Interviewer: The target is an MBL fold metallo-hydrolase from Variovorax boronicumulans: MAALQVIPGHGGVFGDVERALLTARKRLAGLERDPEKHARHAMKVLMKFKLLELHAVSHAEWDAWLAGTPYFELIRARFFAGVSLEALTSDLLAELVTVGAAQSDALGVRNA

The starting design is a 77-residue minibinder: MSFEEYLRELLRRAREEGSVELPEEILVLLSFMKGVLDFYYEDVVRALASAEGDNSLRVVVELKDGRTKEFVVPVPN

Here is the predicted structure of the unmutated complex.
């Protein structure tokens, strides 16, 4: 979700508009400099790739993949040390479901 | 397509075109995977991936202040 940036480099009338946009982006960038938010995003991207691969998967297989993929535990340990892997990944899946990127029910997890 | 298949395709394209610009989501995933986190994503102008050897991508991240960050991502066969 990071903003695309256009490098400002021109003076004159056009440069005034670009500088105003850059100033606004600096304020937003301060609000977006949240390593934990970016860590959550990284984990969700990998989860979404797996759902695109699998289309549908049982809860048991999904949980096994999360536990067996070192990426998640490495990020958890570095950025979310007070949260269990199970709680963190359950919360991330819920976010994906909320935004319509995944579905979860009694049978398992599906790409949406 | 799996993430591994995505990386293989990215490597193929990088060889054919010299480099490929990475979507932000892919940069975030790869930088976290490699632990290269000493920059802010909001400061990124663009990120380019190019082939390095037979089985790797070199990622170069261009920042607003003219600095670059580089790292290498292995591409599984």
């Amino acid at each position: 979700m990071a903003a695309l940036q256009v490098i400002p480099g021109h003076g004159g009338v056009f440069g005034d508009v670009e500088r105003a946009l850059l100033t606004a982006r600096k304020r937003l960038a301060g609000l977006e400099r949240d390593p934990e938010k970016h860590a959550r995003h990284a984990m969700k991207v990998l989860m979404k790739f797996k759902l695109l691969e699998l289309h549908a998967v049982s809860h048991a297989e999904w949980d096994a993949w999360l536990a067996g993929t070192p990426y998640f535990e490495l990020i958890r340990a570095r950025f979310f040390a007070g949260v269990s892997l199970e709680a963190l990944t359950s919360d991330l899946l819920a976010e994906l479901v909320t935004v319509g990127a995944a579905q979860s029910d009694a049978l398992g997890v599906r790409n949406a | 397509m799996s993430f591994e298949e995505y990386l293989r395709e990215l490597l193929r394209r990088a060889r054919e075109e010299g480099s490929v610009e990475l979507p932000e989501e892919i940069l975030v995933l790869l930088s976290f995977m490699k632990g290269v986190l000493d920059f802010y994503y909001e400061d990124v102008v663009r990120a380019l991936a190019s082939a390095e050897g037979d089985n790797s991508l070199r990622v170069v991240v261009e920042l607003k202040d003219g600095r670059t960050k580089e790292f290498v991502v292995p591409v599984p066969n």

Where do they meet?

Designer: On a mostly helical face of the target. The binder's second helix lies along target His38, Ala42, Val45, Phe49 and Tyr71, its first helix also reaches Phe49, and a loop approaches Arg33. All structures and outcomes here are a model's predictions, plausible but unverified. Each step changes the template, meaning the best design so far.

Interviewer: Is Leu29Tyr beneficial, detrimental or neutral?

Designer: Strongly detrimental, by prediction. Leu29, in the second helix, rests against target Val45, Leu46, Phe49 and Tyr71. With tyrosine, no reliable pose emerges. Its longer ring and hydroxyl probably fit poorly among these hydrophobic neighbours.

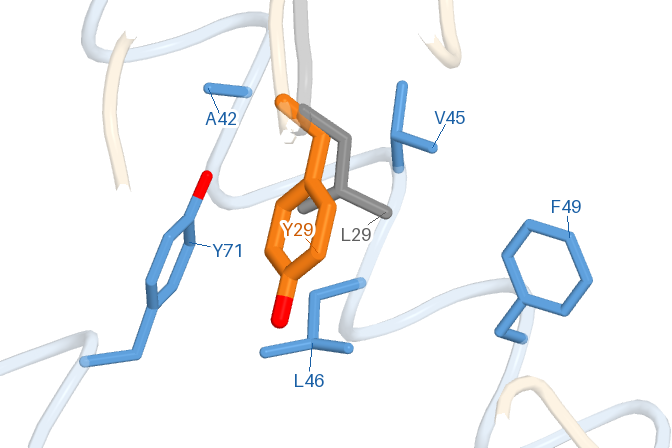
Leu29Tyr near target Val45, Leu46, Phe49 and Tyr71, with the old side chain gray, the new one orange and target residues blue. Only one of the repeated predictions is pictured each time, with dashes for its possible hydrogen bonds; the text counts only contacts that most of the models share.

Interviewer: Does Leu37Ala bind less or more avidly?

Designer: Less avidly, the model predicts. Leu37, in the loop after that helix, leans on target Phe79. Alanine is probably too short to cover that ring, and the binder's placement becomes uncertain.

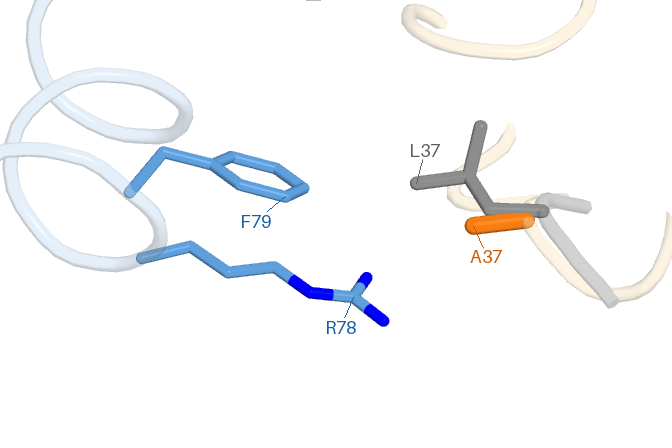
Leu37Ala beside target Arg78 and Phe79.

Interviewer: Does Phe3Tyr bind more tightly than the template?

Designer: No, less tightly in the prediction. Phe3, in the first helix, meets target Phe49, while the variant has no dependable pose. The added hydroxyl may lack a partner in this oily spot.

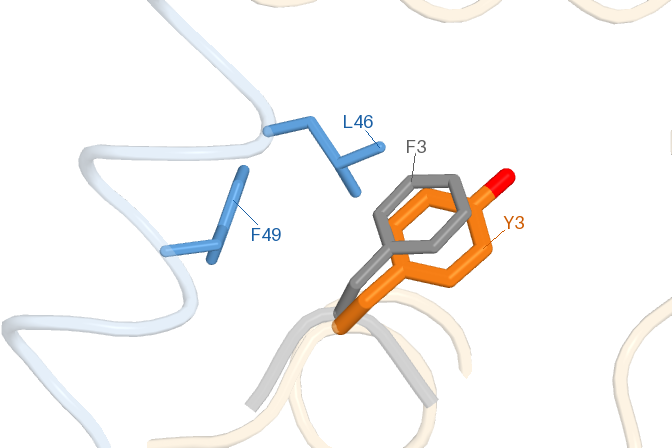
Phe3Tyr beside target Leu46 and Phe49.

Interviewer: Does binding rise after Phe32His?

Designer: Yes, predicted binding rises, and this becomes the template. In the second helix, histidine touches the same target residues as phenylalanine: His38, Ala39, Ala42, Tyr71, Ile75 and Phe79. Binder Leu29 even loses target Phe49, so the contacts don't explain the gain. Perhaps a smaller, more polar ring suits this pocket.

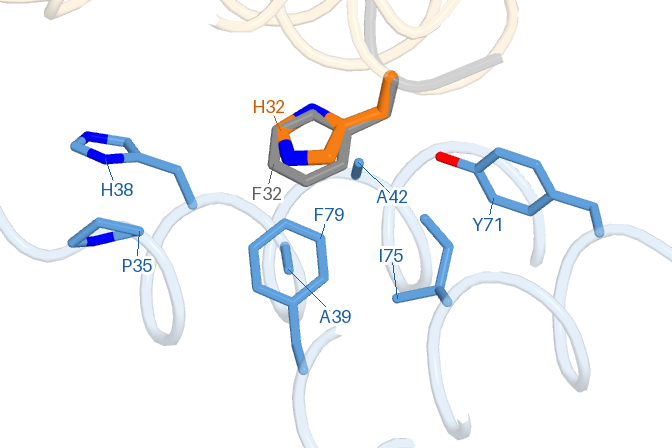
Phe32His among target His38, Ala39, Ala42, Tyr71, Ile75 and Phe79.

Interviewer: How would you label His32Leu?

Designer: Highly detrimental, as modelled. Histidine fills that pocket, whereas leucine yields no trustworthy pose. Both rings are accommodated, so flat shape may matter more than hydrophobicity.

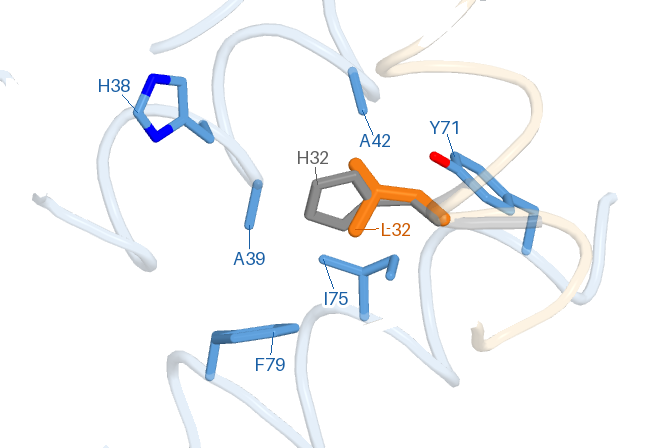
His32Leu near target His38, Tyr71, Ile75 and Phe79.

Interviewer: Is binding less or more avid with Glu42Lys?

Designer: Less avid, by computation. Binder Glu42, in a loop, touches target Glu32 and Arg33 and hydrogen-bonds to His38 and the Arg33 backbone. Lysine holds no lasting contact, presumably because it cannot accept those bonds and shares arginine's charge. Binder Tyr6 and Leu10 gain target Val17 and Phe14, respectively, without making up the loss.

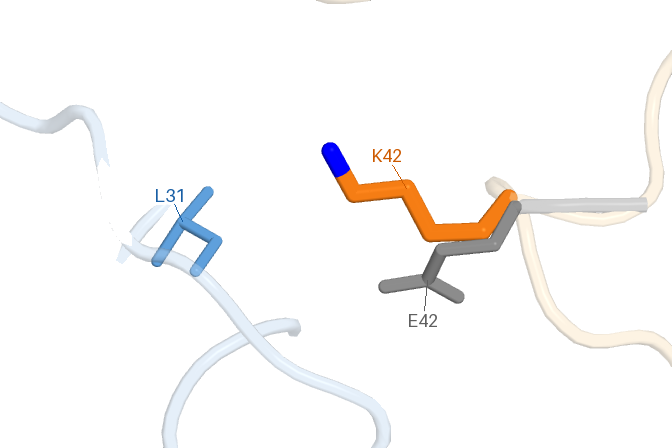
Glu42Lys with target Leu31.

Interviewer: Does His32Ile tighten binding?

Designer: No, predicted binding is much looser. Of histidine's partners, isoleucine keeps only target Ala39 and Ile75. The binder moves, and its Leu29 trades target Tyr71 for Ala42. Again, a branched side chain seems a poor substitute for a ring.

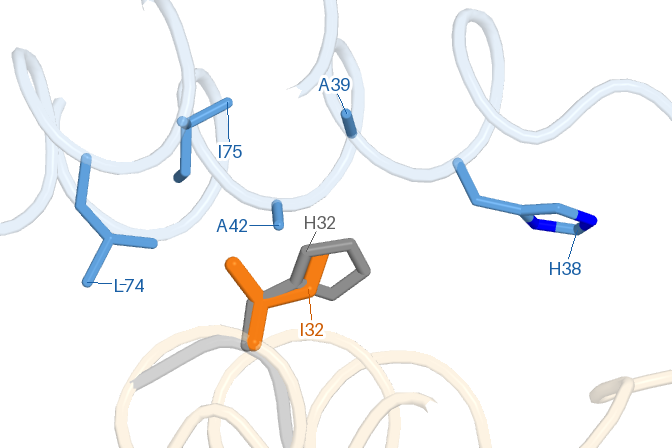
His32Ile near target His38, Ala39, Ala42 and Ile75.

Interviewer: Does binding go up with Glu24Tyr?

Designer: Yes, it is predicted to, and we carry this change forward. Glu24, early in the second helix, has no regular partner. Tyrosine lies against target His38 and His41 and hydrogen-bonds to His38, while binder Glu25 and Val28 gain target Val45 and His38, respectively. A ring with a hydroxyl seems well matched to histidines, which offer both flat surfaces and polar atoms.

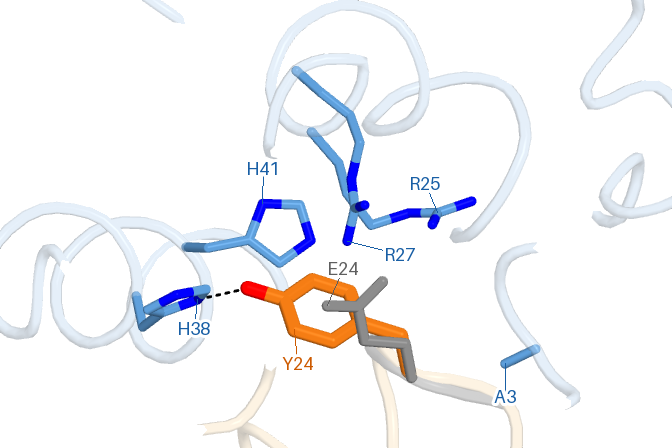
Glu24Tyr beside target His38 and His41.

Interviewer: Which label fits Glu21Arg?

Designer: Detrimental, with a large predicted loss. Neither side chain holds a target contact from this position before the second helix. Yet the binder repositions, its Leu29 and His32 both lose target Tyr71, and His32 also loses Phe79. The charge reversal may act indirectly, though the contacts don't show how.

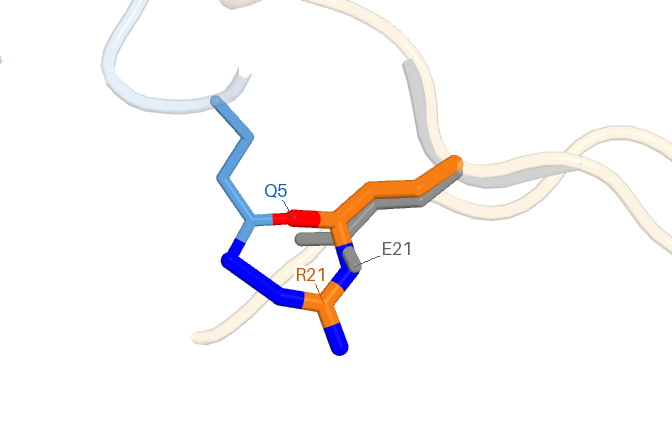
Glu21Arg with target Gln5.

Interviewer: Would Tyr24Ile bind less or more avidly?

Designer: Far less avidly, the model suggests. The hydrogen bond and the packing against the target histidines disappear, and the pose changes. Isoleucine, like the earlier glutamate, finds no stable partner, which points to tyrosine's ring and hydroxyl as the useful features.

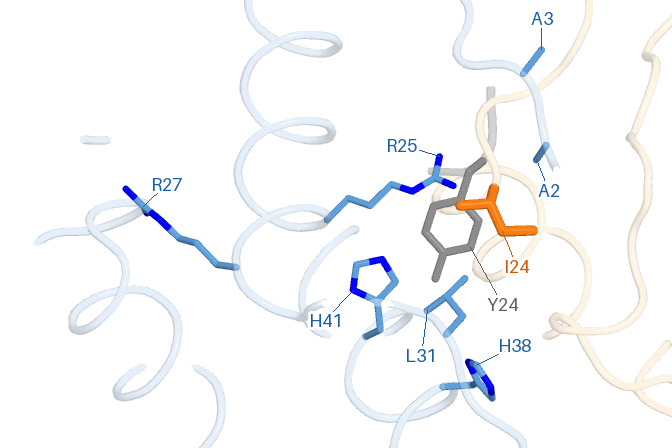
Tyr24Ile near target Leu31, His38 and His41.

Interviewer: Is binding tighter with Pro23Ser?

Designer: Yes, much tighter in the prediction, making this the template. Pro23, just before the second helix, has no persistent contact, and serine only grazes target Glu18, too little to explain the gain. The pose shifts, so a freer backbone may let the helix settle better.

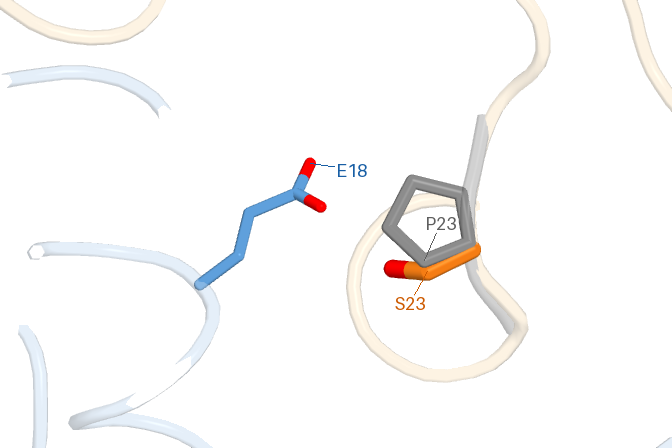
Pro23Ser near target Glu18.

Interviewer: Does binding rise after Ser2Tyr?

Designer: No, computed binding falls sharply. Ser2, just before the first helix, sits against target Glu53. Tyrosine keeps that contact, adds Leu52 and forms a backbone hydrogen bond to Glu53. Those additions don't account for a loss, but bulk may be unwelcome here.

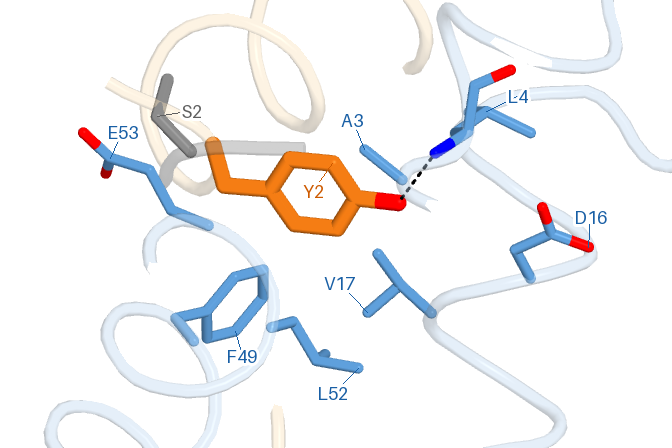
Ser2Tyr near target Phe49, Leu52 and Glu53.

Interviewer: And your label for Ser2Asn?

Designer: Detrimental, according to the model. Asparagine touches target Glu53 as serine does, but the binder shifts. Serine often caps the start of a helix, and even a modestly larger residue may sit less comfortably.

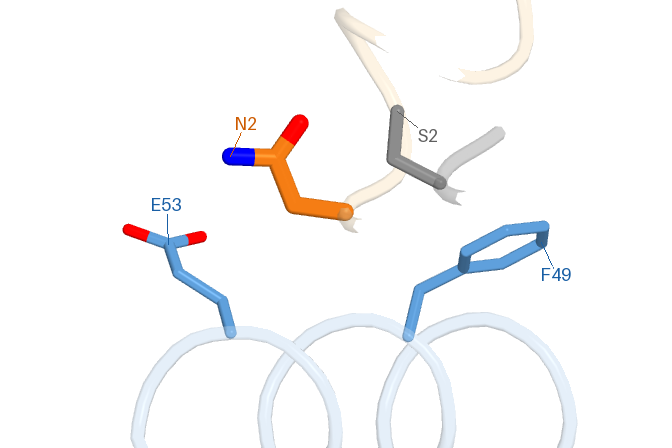
Ser2Asn beside target Phe49 and Glu53.

Interviewer: Less or more avid with Arg13Gln?

Designer: Less avid, as predicted. Arg13, in the first helix, brushes target Ile7, Pro8 and Phe14, and glutamine brushes only His10. The pose moves, with binder Tyr24 losing target His41 and binder Leu37 losing target Arg78. Arginine's length or charge may help position the binder.

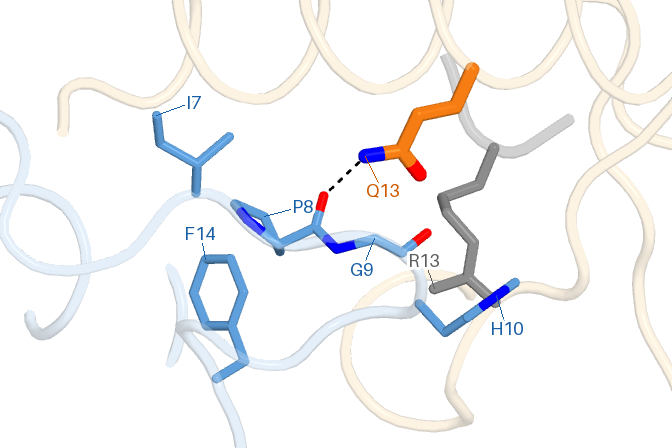
Arg13Gln near target Ile7, Pro8, His10 and Phe14.

Interviewer: Does Glu25His bind more tightly?

Designer: No, it is expected to bind far less tightly. Glu25, in the second helix, lies against target His41 and Val45, and with histidine the model cannot place the binder confidently. A rigid ring may crowd a spot that a flexible, acidic chain suits.

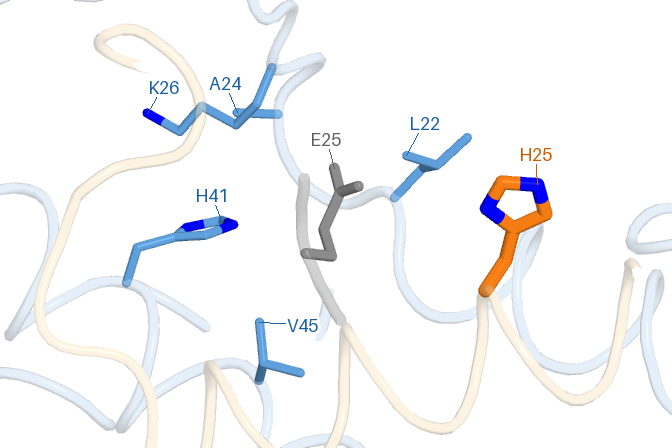
Glu25His near target Lys26, His41 and Val45.

Interviewer: Does Ser2Gln raise binding?

Designer: No, predicted binding drops steeply, although glutamine reaches target Phe49 and Leu52 as well as Glu53. Every replacement tried here is larger than serine, and the two longest fare worst, suggesting that size matters more than added contact.

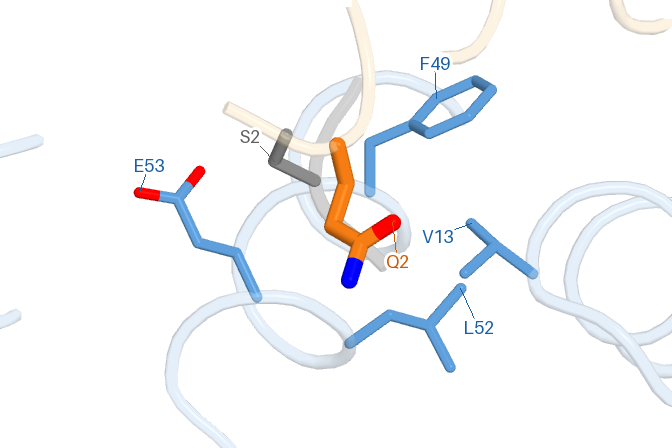
Ser2Gln near target Phe49, Leu52 and Glu53.

Interviewer: Which design is best overall?

Designer: Pro23Ser/Glu24Tyr/Phe32His, which has a confidently modelled interface and is predicted to bind far better than the start: MSFEEYLRELLRRAREEGSVELSYEILVLLSHMKGVLDFYYEDVVRALASAEGDNSLRVVVELKDGRTKEFVVPVPN

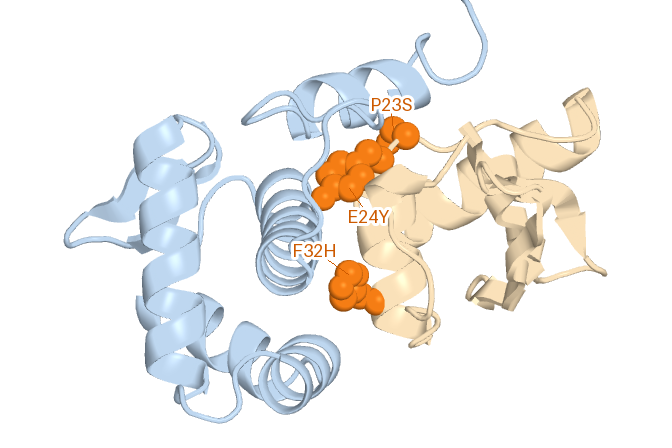
The final complex, with the target pale blue, the binder pale orange and the side chains of Pro23Ser/Glu24Tyr/Phe32His as orange spheres.

Interviewer: What does this target want from a binder?

Designer: The predictions favor hydrophobic side chains, Phe3 and Leu29, against target Leu46 and Phe49, and Leu37 against target Phe79. They favor a flat ring at binder position 32, preferably histidine, between target Ala42, Ile75 and Phe79. Binder Tyr24 and Glu25 suit the surface around target His38 and His41, and acidic Glu42 and Asp43 complement target Arg33. Serine is preferred at binder positions 2 and 23, and Arg13 and Glu21 are worth keeping despite making little or no contact.

On the binder, the predictions argue against larger residues at 2, tyrosine at 3 or 29, isoleucine at 24, histidine at 25, branched side chains at 32, alanine at 37 and positive charge at 21 or 42. Extra contacts alone do not guarantee better predicted binding.